Substitutions in a nanobody against an archaeal ribosomal protein domain

The target was the ribosomal protein eL8/eL30/eS12/Gadd45 domain-containing protein from Candidatus Woesearchaeota.

Target sequence: MKKAGAKGIKAEKIKEYLDQRRLVIGTDRTISSLKRGRLEAVFITTNTPERVIKDIRHYAGISNAKVVPLKIPNEEFGIVCKKQYPISVAGVVKA

Starting nanobody (VHH), numbered sequentially along the chain: QVQLQESGGGLVQAGGSLRLSCAASGSISIFDSMGWYRQAPGKQRELVAVIYDGVALPADSVKGRFTISRDNAKNTVYLQMDSLRPEDTAVYYCNAFISSRGPVRYWGQGTQVTVSS

Predicted structure:
């Protein structure tokens, strides 16, 4: 089913990670956690800067973390993360 | 081309309620998100609420007071605005977003909401 393999992540699952305090928010904090091997996945938005995407994919490849492109821009992702500012990158801490 | 048409704006006393509607000319199921922005005179436009992946998400500034919802059968998105305050005075714009088309945003013309004390 293409839906299961290609669709990315449901908004309810992101809210679940936030409620579980497993969501690392912001580009610098996410990259730092990714370098330390603490993340299972990283979310990027439709307007995450390309330089940042390149860094994320590089470190995620080393640490075997999934990179999950969202279908919304950083302004909307900020609201998903319950922040009053745009969020371009967030990571999911390993269980 | 999808057209978005807002309605339901107007003048209301502080503490009152308004319900904004945004009717789309086609199916709203094609959008990755739909939402409401507002812009007060001399201020930057701000995101008020969004529906993303079926989940309604208000901004912190209006949480508990504003509720976004949708009716797919009517191709309409609503903003229920309760406990209105003078600082909610703004032009409210409906917005729809498709990531796969480049991406593309569609905007309505805006509807004025004025909250008097």
């Amino acid at each position: 089913m293409k839906k299961a393999g290609a669709k990315g992540i449901k908004a309810e699952k992101i809210k679940e990670y936030l409620d579980q305090r497993r969501l690392v928010i912001g580009t610098d904090r996410t990259i730092s956690s990714l370098k330390r091997g603490r993340l299972e996945a990283v979310f990027i938005t439709t307007n995450t800067p390309e330089r940042v995407i390149k860094d994320i994919r590089h470190y995620a490849g080393i640490s075997n973390a999934k990179v999950v492109p969202l279908k919304i821009p950083n302004e909307e992702f900020g609201i998903v993360c319950k922040k009053q500012y745009p969020i371009s990158v967030a990571g999911v801490v390993k269980a | 081309q999808v057209q978005l048409q807002e309605s339901g704006g107007g003048l209301v006393q502080a503490g009152g309620s308004l319900r904004l509607s945004c009717a789309a000319s086609g199916s709203i199921s094609i959008f990755d998100s739909m939402g409401w922005y507002r812009q007060a005179p001399g201020k930057q436009r701000e995101l008020v609420a969004v529906i993303y992946d079926g989940v309604a998400l208000p901004a912190d500034s209006v949480k508990g007071r504003f509720t976004i919802s949708r009716d797919n059968a009517k191709n309409t998105v609503y903003l229920q605005m309760d406990s209105l305050r003078p600082e909610d005075t703004a032009v409210y714009y409906c917005n729809a977003f498709i990531s796969s088309r480049g991406p593309v945003r569609y905007w309505g013309q805006g509807t004025q909401v004025t909250v008097s004390s």

Every structure and every change in binding described here was predicted by computation, and none was measured.

1. The first candidate carried Arg105Lys in CDR3, where the nanobody's arginine formed a salt bridge with target Glu76. Predicted affinity was far lower, and the starting design remained the reference. No reliable bound arrangement emerged for the lysine variant. Since the positive charge was preserved, the loss may have reflected lysine's shorter reach or its lack of arginine's broad, hydrogen-bonding guanidinium group.

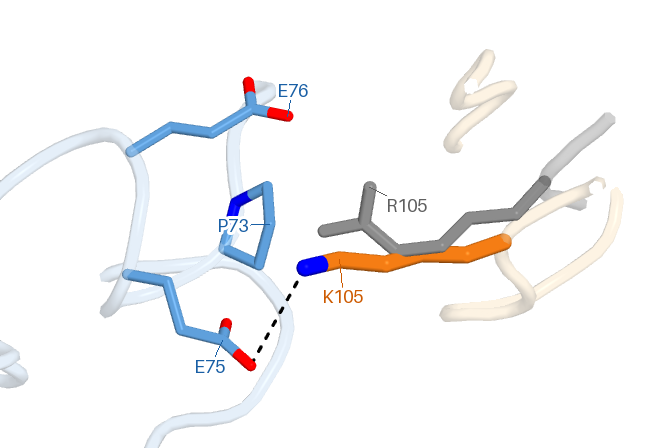
Arg105Lys is shown with the old side chain in gray, the new one in orange, and target Pro73, Glu75 and Glu76 in blue. Dashes in these pictures mark polar contacts in a single prediction; the text goes by what most predictions agree on, which may be fewer bonds.

2. Phe97Leu altered a CDR3 residue whose ring rested against target Thr46, Ile72 and Pro73. The candidate had much lower predicted affinity than the reference and was set aside. It could not be placed on the target with confidence. Leucine is also hydrophobic, which suggested that this patch needed the size or flat face of an aromatic ring.

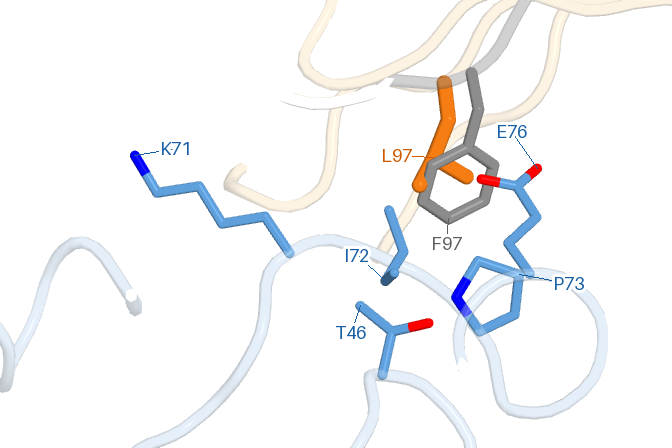
Phe97Leu is shown with target Thr46, Lys71, Ile72, Pro73 and Glu76.

3. In CDR2, Pro58Ser replaced a proline that only grazed target Ile79. Predicted affinity was higher, and this candidate became the reference. Serine made the same marginal contact, while the salt bridge between nanobody Arg105 and target Glu76 disappeared, so the contacts did not explain the gain. Removing proline's constraint on the backbone may have let the neighboring residues settle more favorably.

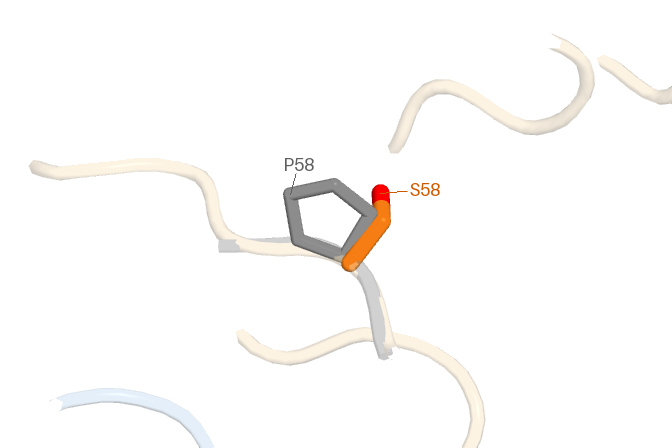
Pro58Ser is shown with no target residue near enough to be drawn.

4. Ser99Ala removed the hydroxyl from a CDR3 serine lying against target Lys71. The substitution left predicted affinity essentially unchanged, and the reference kept its serine. Alanine touched the same lysine, implying that the hydroxyl added little and that either small side chain could supply the contact.

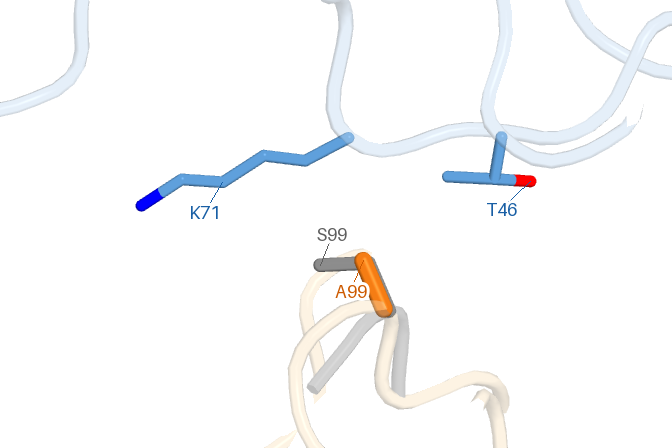
Ser99Ala appears beside target Thr46 and Lys71.

5. Asp53Val changed a CDR2 residue that, in the reference, touched target Ala11 and formed a hydrogen bond to its backbone. Far lower predicted affinity followed, and aspartate was retained. The modelled complex was too uncertain for new contacts to be assigned. A valine side chain cannot form hydrogen bonds, so a plausible cause was the loss of a polar anchor on the target's main chain, perhaps compounded by the loss of negative charge near target Lys10.

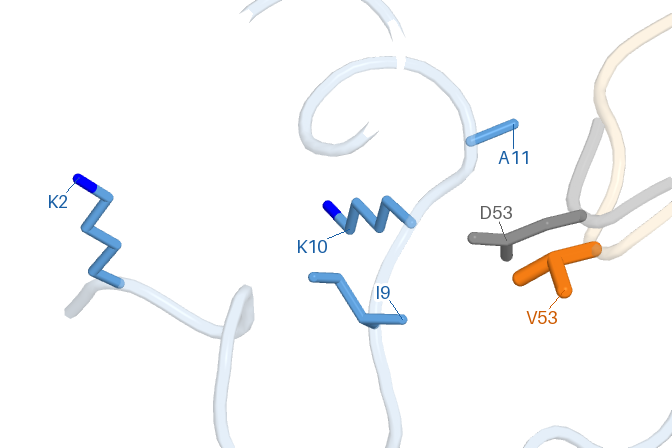
Asp53Val is drawn with target Lys2, Ile9, Lys10 and Ala11.

6. Leu57Phe exchanged a CDR2 leucine that lay against target Val80. This candidate showed higher predicted affinity and, now carrying Leu57Phe + Pro58Ser, became the reference. The ring kept the contact with Val80 and also reached target Ala11 and Lys15. Elsewhere, nanobody Tyr37 gained a hydrogen bond to target Glu75 and nanobody Arg105 recovered its salt bridge to target Glu76, although framework Asp60 lost contact with target Gln84. By spanning two helical segments of the target, the larger side chain probably helped seat the whole nanobody.

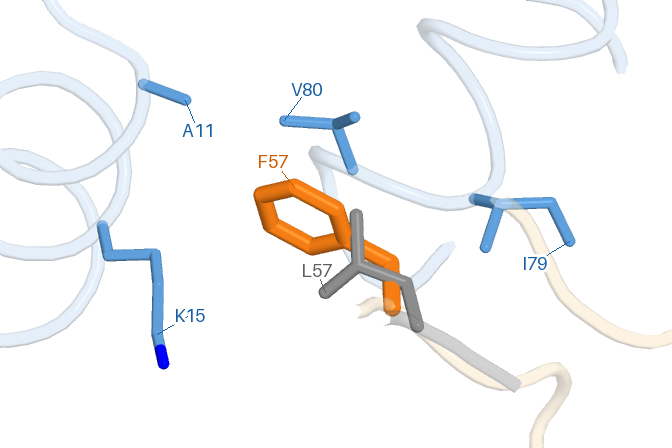
Leu57Phe is shown among target Ala11, Lys15, Ile79 and Val80.

7. Tyr52Asp replaced a CDR2 tyrosine that packed against target Ala11 and Ile72. Relative to the new reference, predicted affinity was much lower, and the substitution was dropped. No dependable binding geometry was found. A short, charged side chain would be expected to cover these nonpolar residues poorly and to pay a penalty for shedding water beside them.

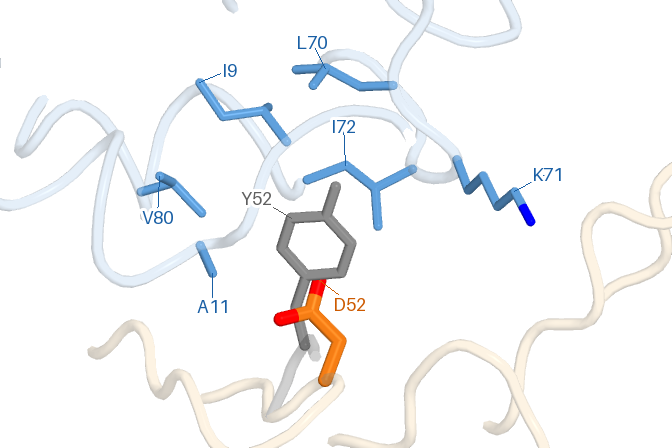
Tyr52Asp is laid onto the earlier design's pose, with target Ile9, Ala11, Leu70, Lys71, Ile72 and Val80.

8. At the start of CDR3, Asn95Gly removed a side chain that made only glancing contact with target Glu76. Predicted affinity came out lower, so asparagine stayed. Glycine had no consistent contact with the target, and the hydrogen bond from nanobody Tyr37 to target Glu75 was lost. The effect may have been indirect, with glycine loosening the base of the loop or withdrawing support from nearby side chains.

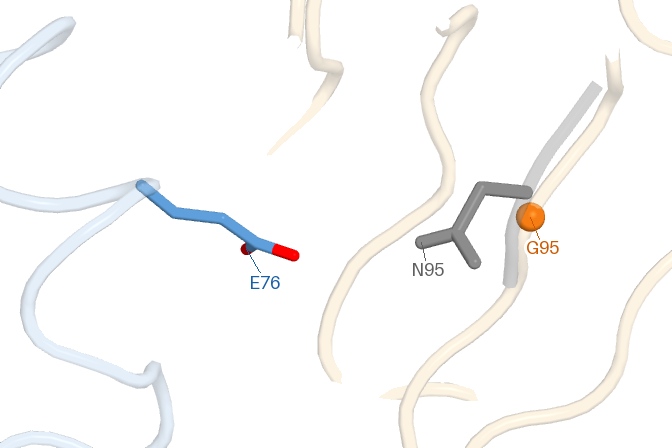
Asn95Gly is drawn with target Glu76.

9. Phe57Met returned to the CDR2 position whose ring touched target Ala11, Lys15 and Val80. The result was far lower predicted affinity, and the reference stood. Methionine reached only Val80. The links from nanobody Tyr37 and Arg105 to target Glu75 and Glu76 were both lost, while nanobody Asp60 again touched target Gln84 and formed a hydrogen bond with it. This resembled the pattern with leucine, suggesting that the broad, rigid ring supported a seating that neither aliphatic side chain maintained.

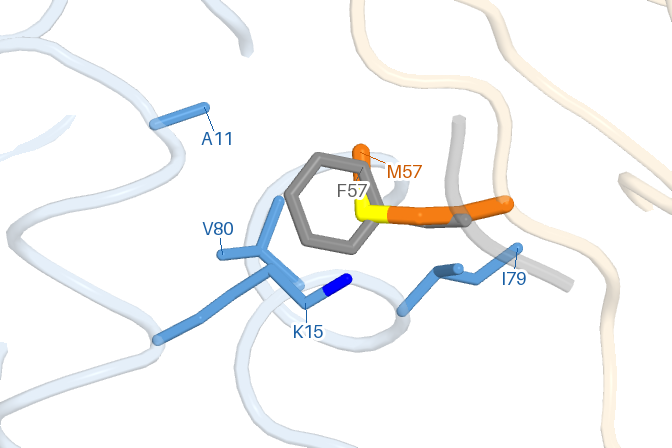
Phe57Met appears with target Ala11, Lys15, Ile79 and Val80.

10. Ser58Gly removed the side chain of the CDR2 serine that lightly brushed target Ile79. Candidate and reference were about equal in predicted affinity, and serine was carried forward. Glycine made the same faint contact. This fitted the idea that the earlier gain at this position came from removing proline, with little owed to the serine hydroxyl.

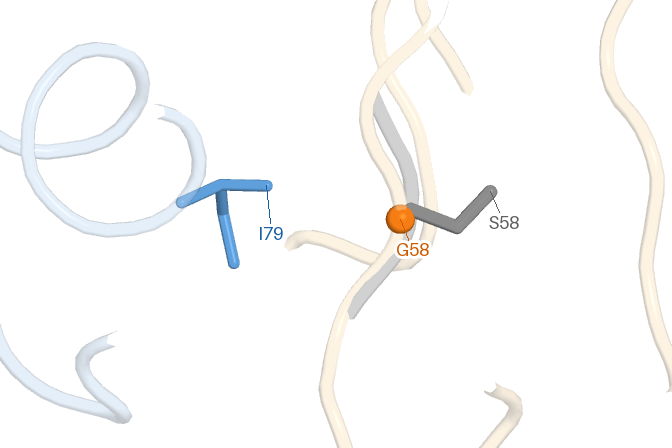
Ser58Gly is shown near target Ile79.

11. Tyr52Phe took the hydroxyl off the CDR2 ring that contacted target Ala11 and Ile72. There was no appreciable change in predicted affinity, and the reference kept tyrosine. Phenylalanine preserved both contacts. Taken with the aspartate result, this pointed to the aromatic ring as the useful part of the residue.

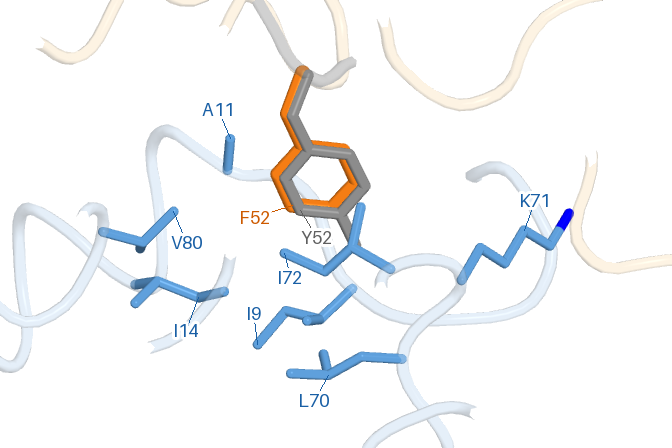
Tyr52Phe is drawn among target Ile9, Ala11, Ile14, Leu70, Lys71, Ile72 and Val80.

12. In CDR1, Asp32Trp replaced an aspartate resting against target Lys71. Predicted affinity was far lower than that of the reference, and the candidate was discarded. Tryptophan still touched Lys71, and nanobody Tyr52 gained a hydrogen bond to the backbone of target Ile9. However, nanobody Asp53, Val55 and Ser99 lost their packing against target Ala11, Glu12 and Lys71, respectively. The bulky indole may have displaced the neighboring loops, and it also removed a negative charge from beside a lysine.

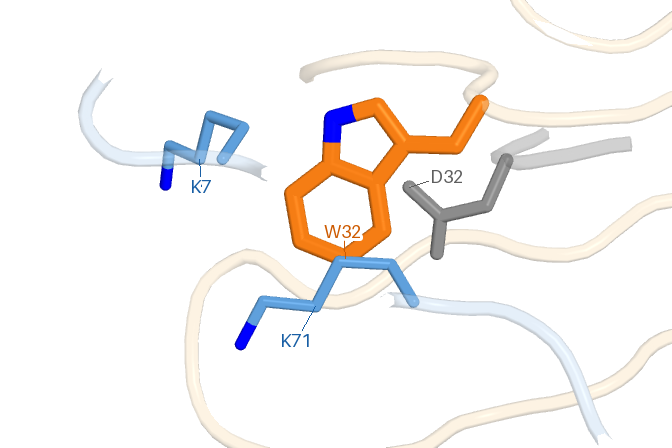
Asp32Trp appears with target Lys7 and Lys71.

13. Val55Gly altered a CDR2 valine in contact with target Ala11 and Glu12. It gave much lower predicted affinity, and valine was kept. The variant's position on the target could not be established with confidence. Glycine offers no side chain for packing and increases backbone freedom, and either property could have unsettled CDR2 against the target helix.

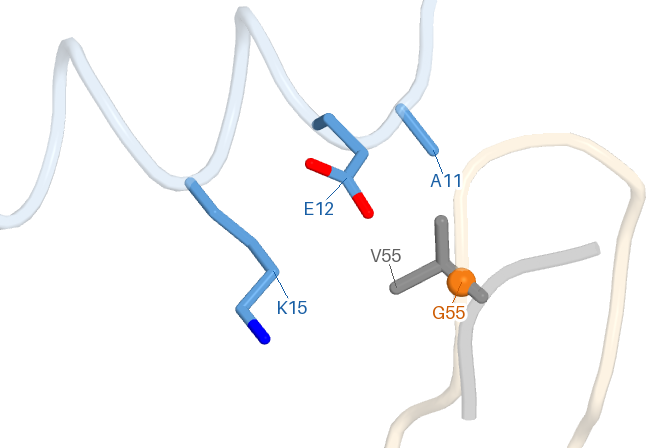
Val55Gly is superimposed on the earlier design's pose, beside target Ala11, Glu12 and Lys15.

14. Asp32Thr put a small, neutral residue in place of the CDR1 aspartate that touched target Lys71. Predicted affinity was lower, leaving the reference as it was. Threonine maintained the local contact, but nanobody Asp53 no longer packed against target Lys10. The hydrogen bond from nanobody Tyr37 to target Glu75 and the salt bridge from nanobody Arg105 to target Glu76 also disappeared. Because threonine is close to aspartate in size, bulk alone seemed unlikely to explain this position's sensitivity. The charge probably mattered, although no salt bridge to Lys71 was seen.

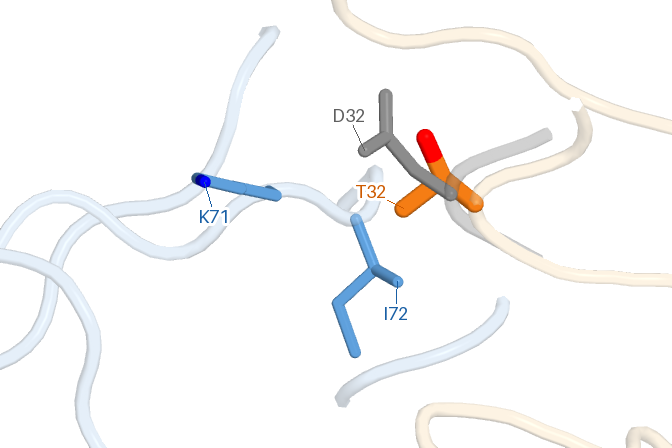
Asp32Thr is shown next to target Lys71 and Ile72.

15. Ser33Asp changed the CDR1 serine that was hydrogen-bonded to target Glu76. This candidate was far lower in predicted affinity and was not pursued. It yielded no trustworthy model of the complex. The likely difficulty was that a hydroxyl able to donate a hydrogen bond to the glutamate had become a carboxylate that would repel it.

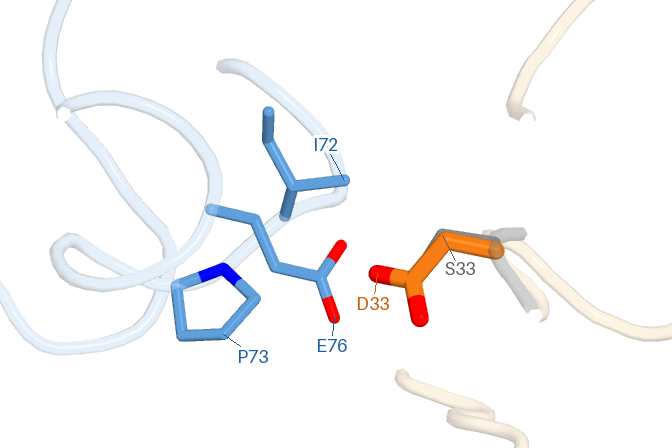
Ser33Asp is overlaid on the earlier design's pose, with target Ile72, Pro73 and Glu76.

16. Asp32Tyr introduced a phenol ring where the CDR1 aspartate met target Lys71. Predicted affinity was much lower, and aspartate remained in the reference. The bound orientation was too uncertain to reveal new contacts. Alongside the tryptophan and threonine results, this suggested that losing the carboxylate was costly and that adding a large ring cost more.

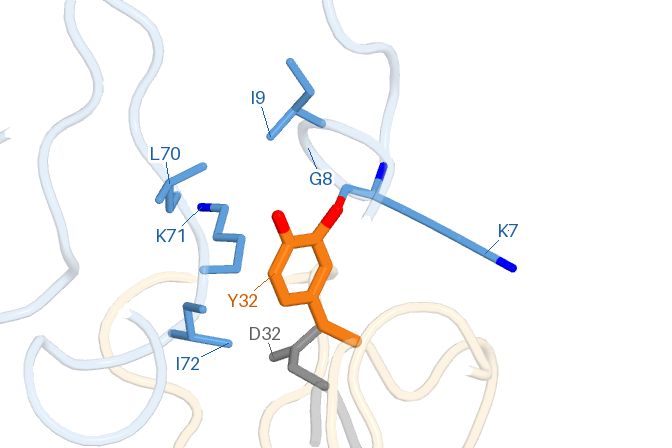
Asp32Tyr is drawn with target Lys7, Gly8, Ile9, Leu70, Lys71 and Ile72.

The best design overall was candidate 6, carrying Leu57Phe + Pro58Ser. Its predicted affinity was far higher than that of the starting nanobody, and its interface was modelled with confidence.

Final sequence: QVQLQESGGGLVQAGGSLRLSCAASGSISIFDSMGWYRQAPGKQRELVAVIYDGVAFSADSVKGRFTISRDNAKNTVYLQMDSLRPEDTAVYYCNAFISSRGPVRYWGQGTQVTVSS

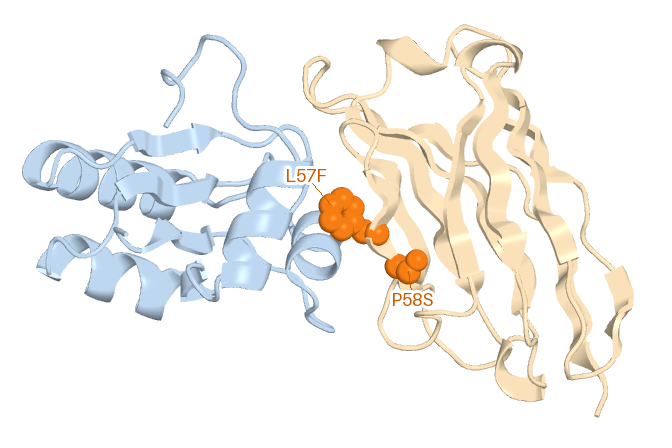
The whole final complex is shown with the target in pale blue, the nanobody in pale orange, and the side chains of Leu57Phe + Pro58Ser as orange spheres.

Against this target, the predictions favored a binder that laid aromatic rings on the nonpolar patches. Nanobody Phe57 spanned target Ala11, Lys15 and Val80, either tyrosine or phenylalanine at position 52 covered target Ala11 and Ile72, and Phe97 met target Thr46, Ile72 and Pro73. Nanobody Val55 added packing against target Ala11 and Glu12. Nanobody Leu47 and Val50 lay against target Glu76 and Ile79, though neither was varied.

Around this packing, the predictions favored specific polar partners. Target Glu76 was matched by a small hydrogen-bond donor at nanobody position 33 and an arginine at 105, while target Glu75 took a hydrogen bond from the untested framework residue Tyr37. Aspartate was preferred at nanobody position 53, by the backbone of target Ala11, and at position 32, beside target Lys71. There was more latitude at nanobody position 58, where serine improved on proline and glycine served about as well, and at 99, which accepted serine or alanine.

The changes to avoid in the nanobody, on these predictions, were aliphatic replacements for the rings at 57 and 97, an acidic residue at 33 or 52, glycine at 55 or 95, and neutral replacements for the aspartates at 32 and 53, with large rings especially costly at 32. Even lysine for arginine at 105 was strongly disfavored, so preserving charge or hydrophobic character alone was not enough to preserve predicted affinity.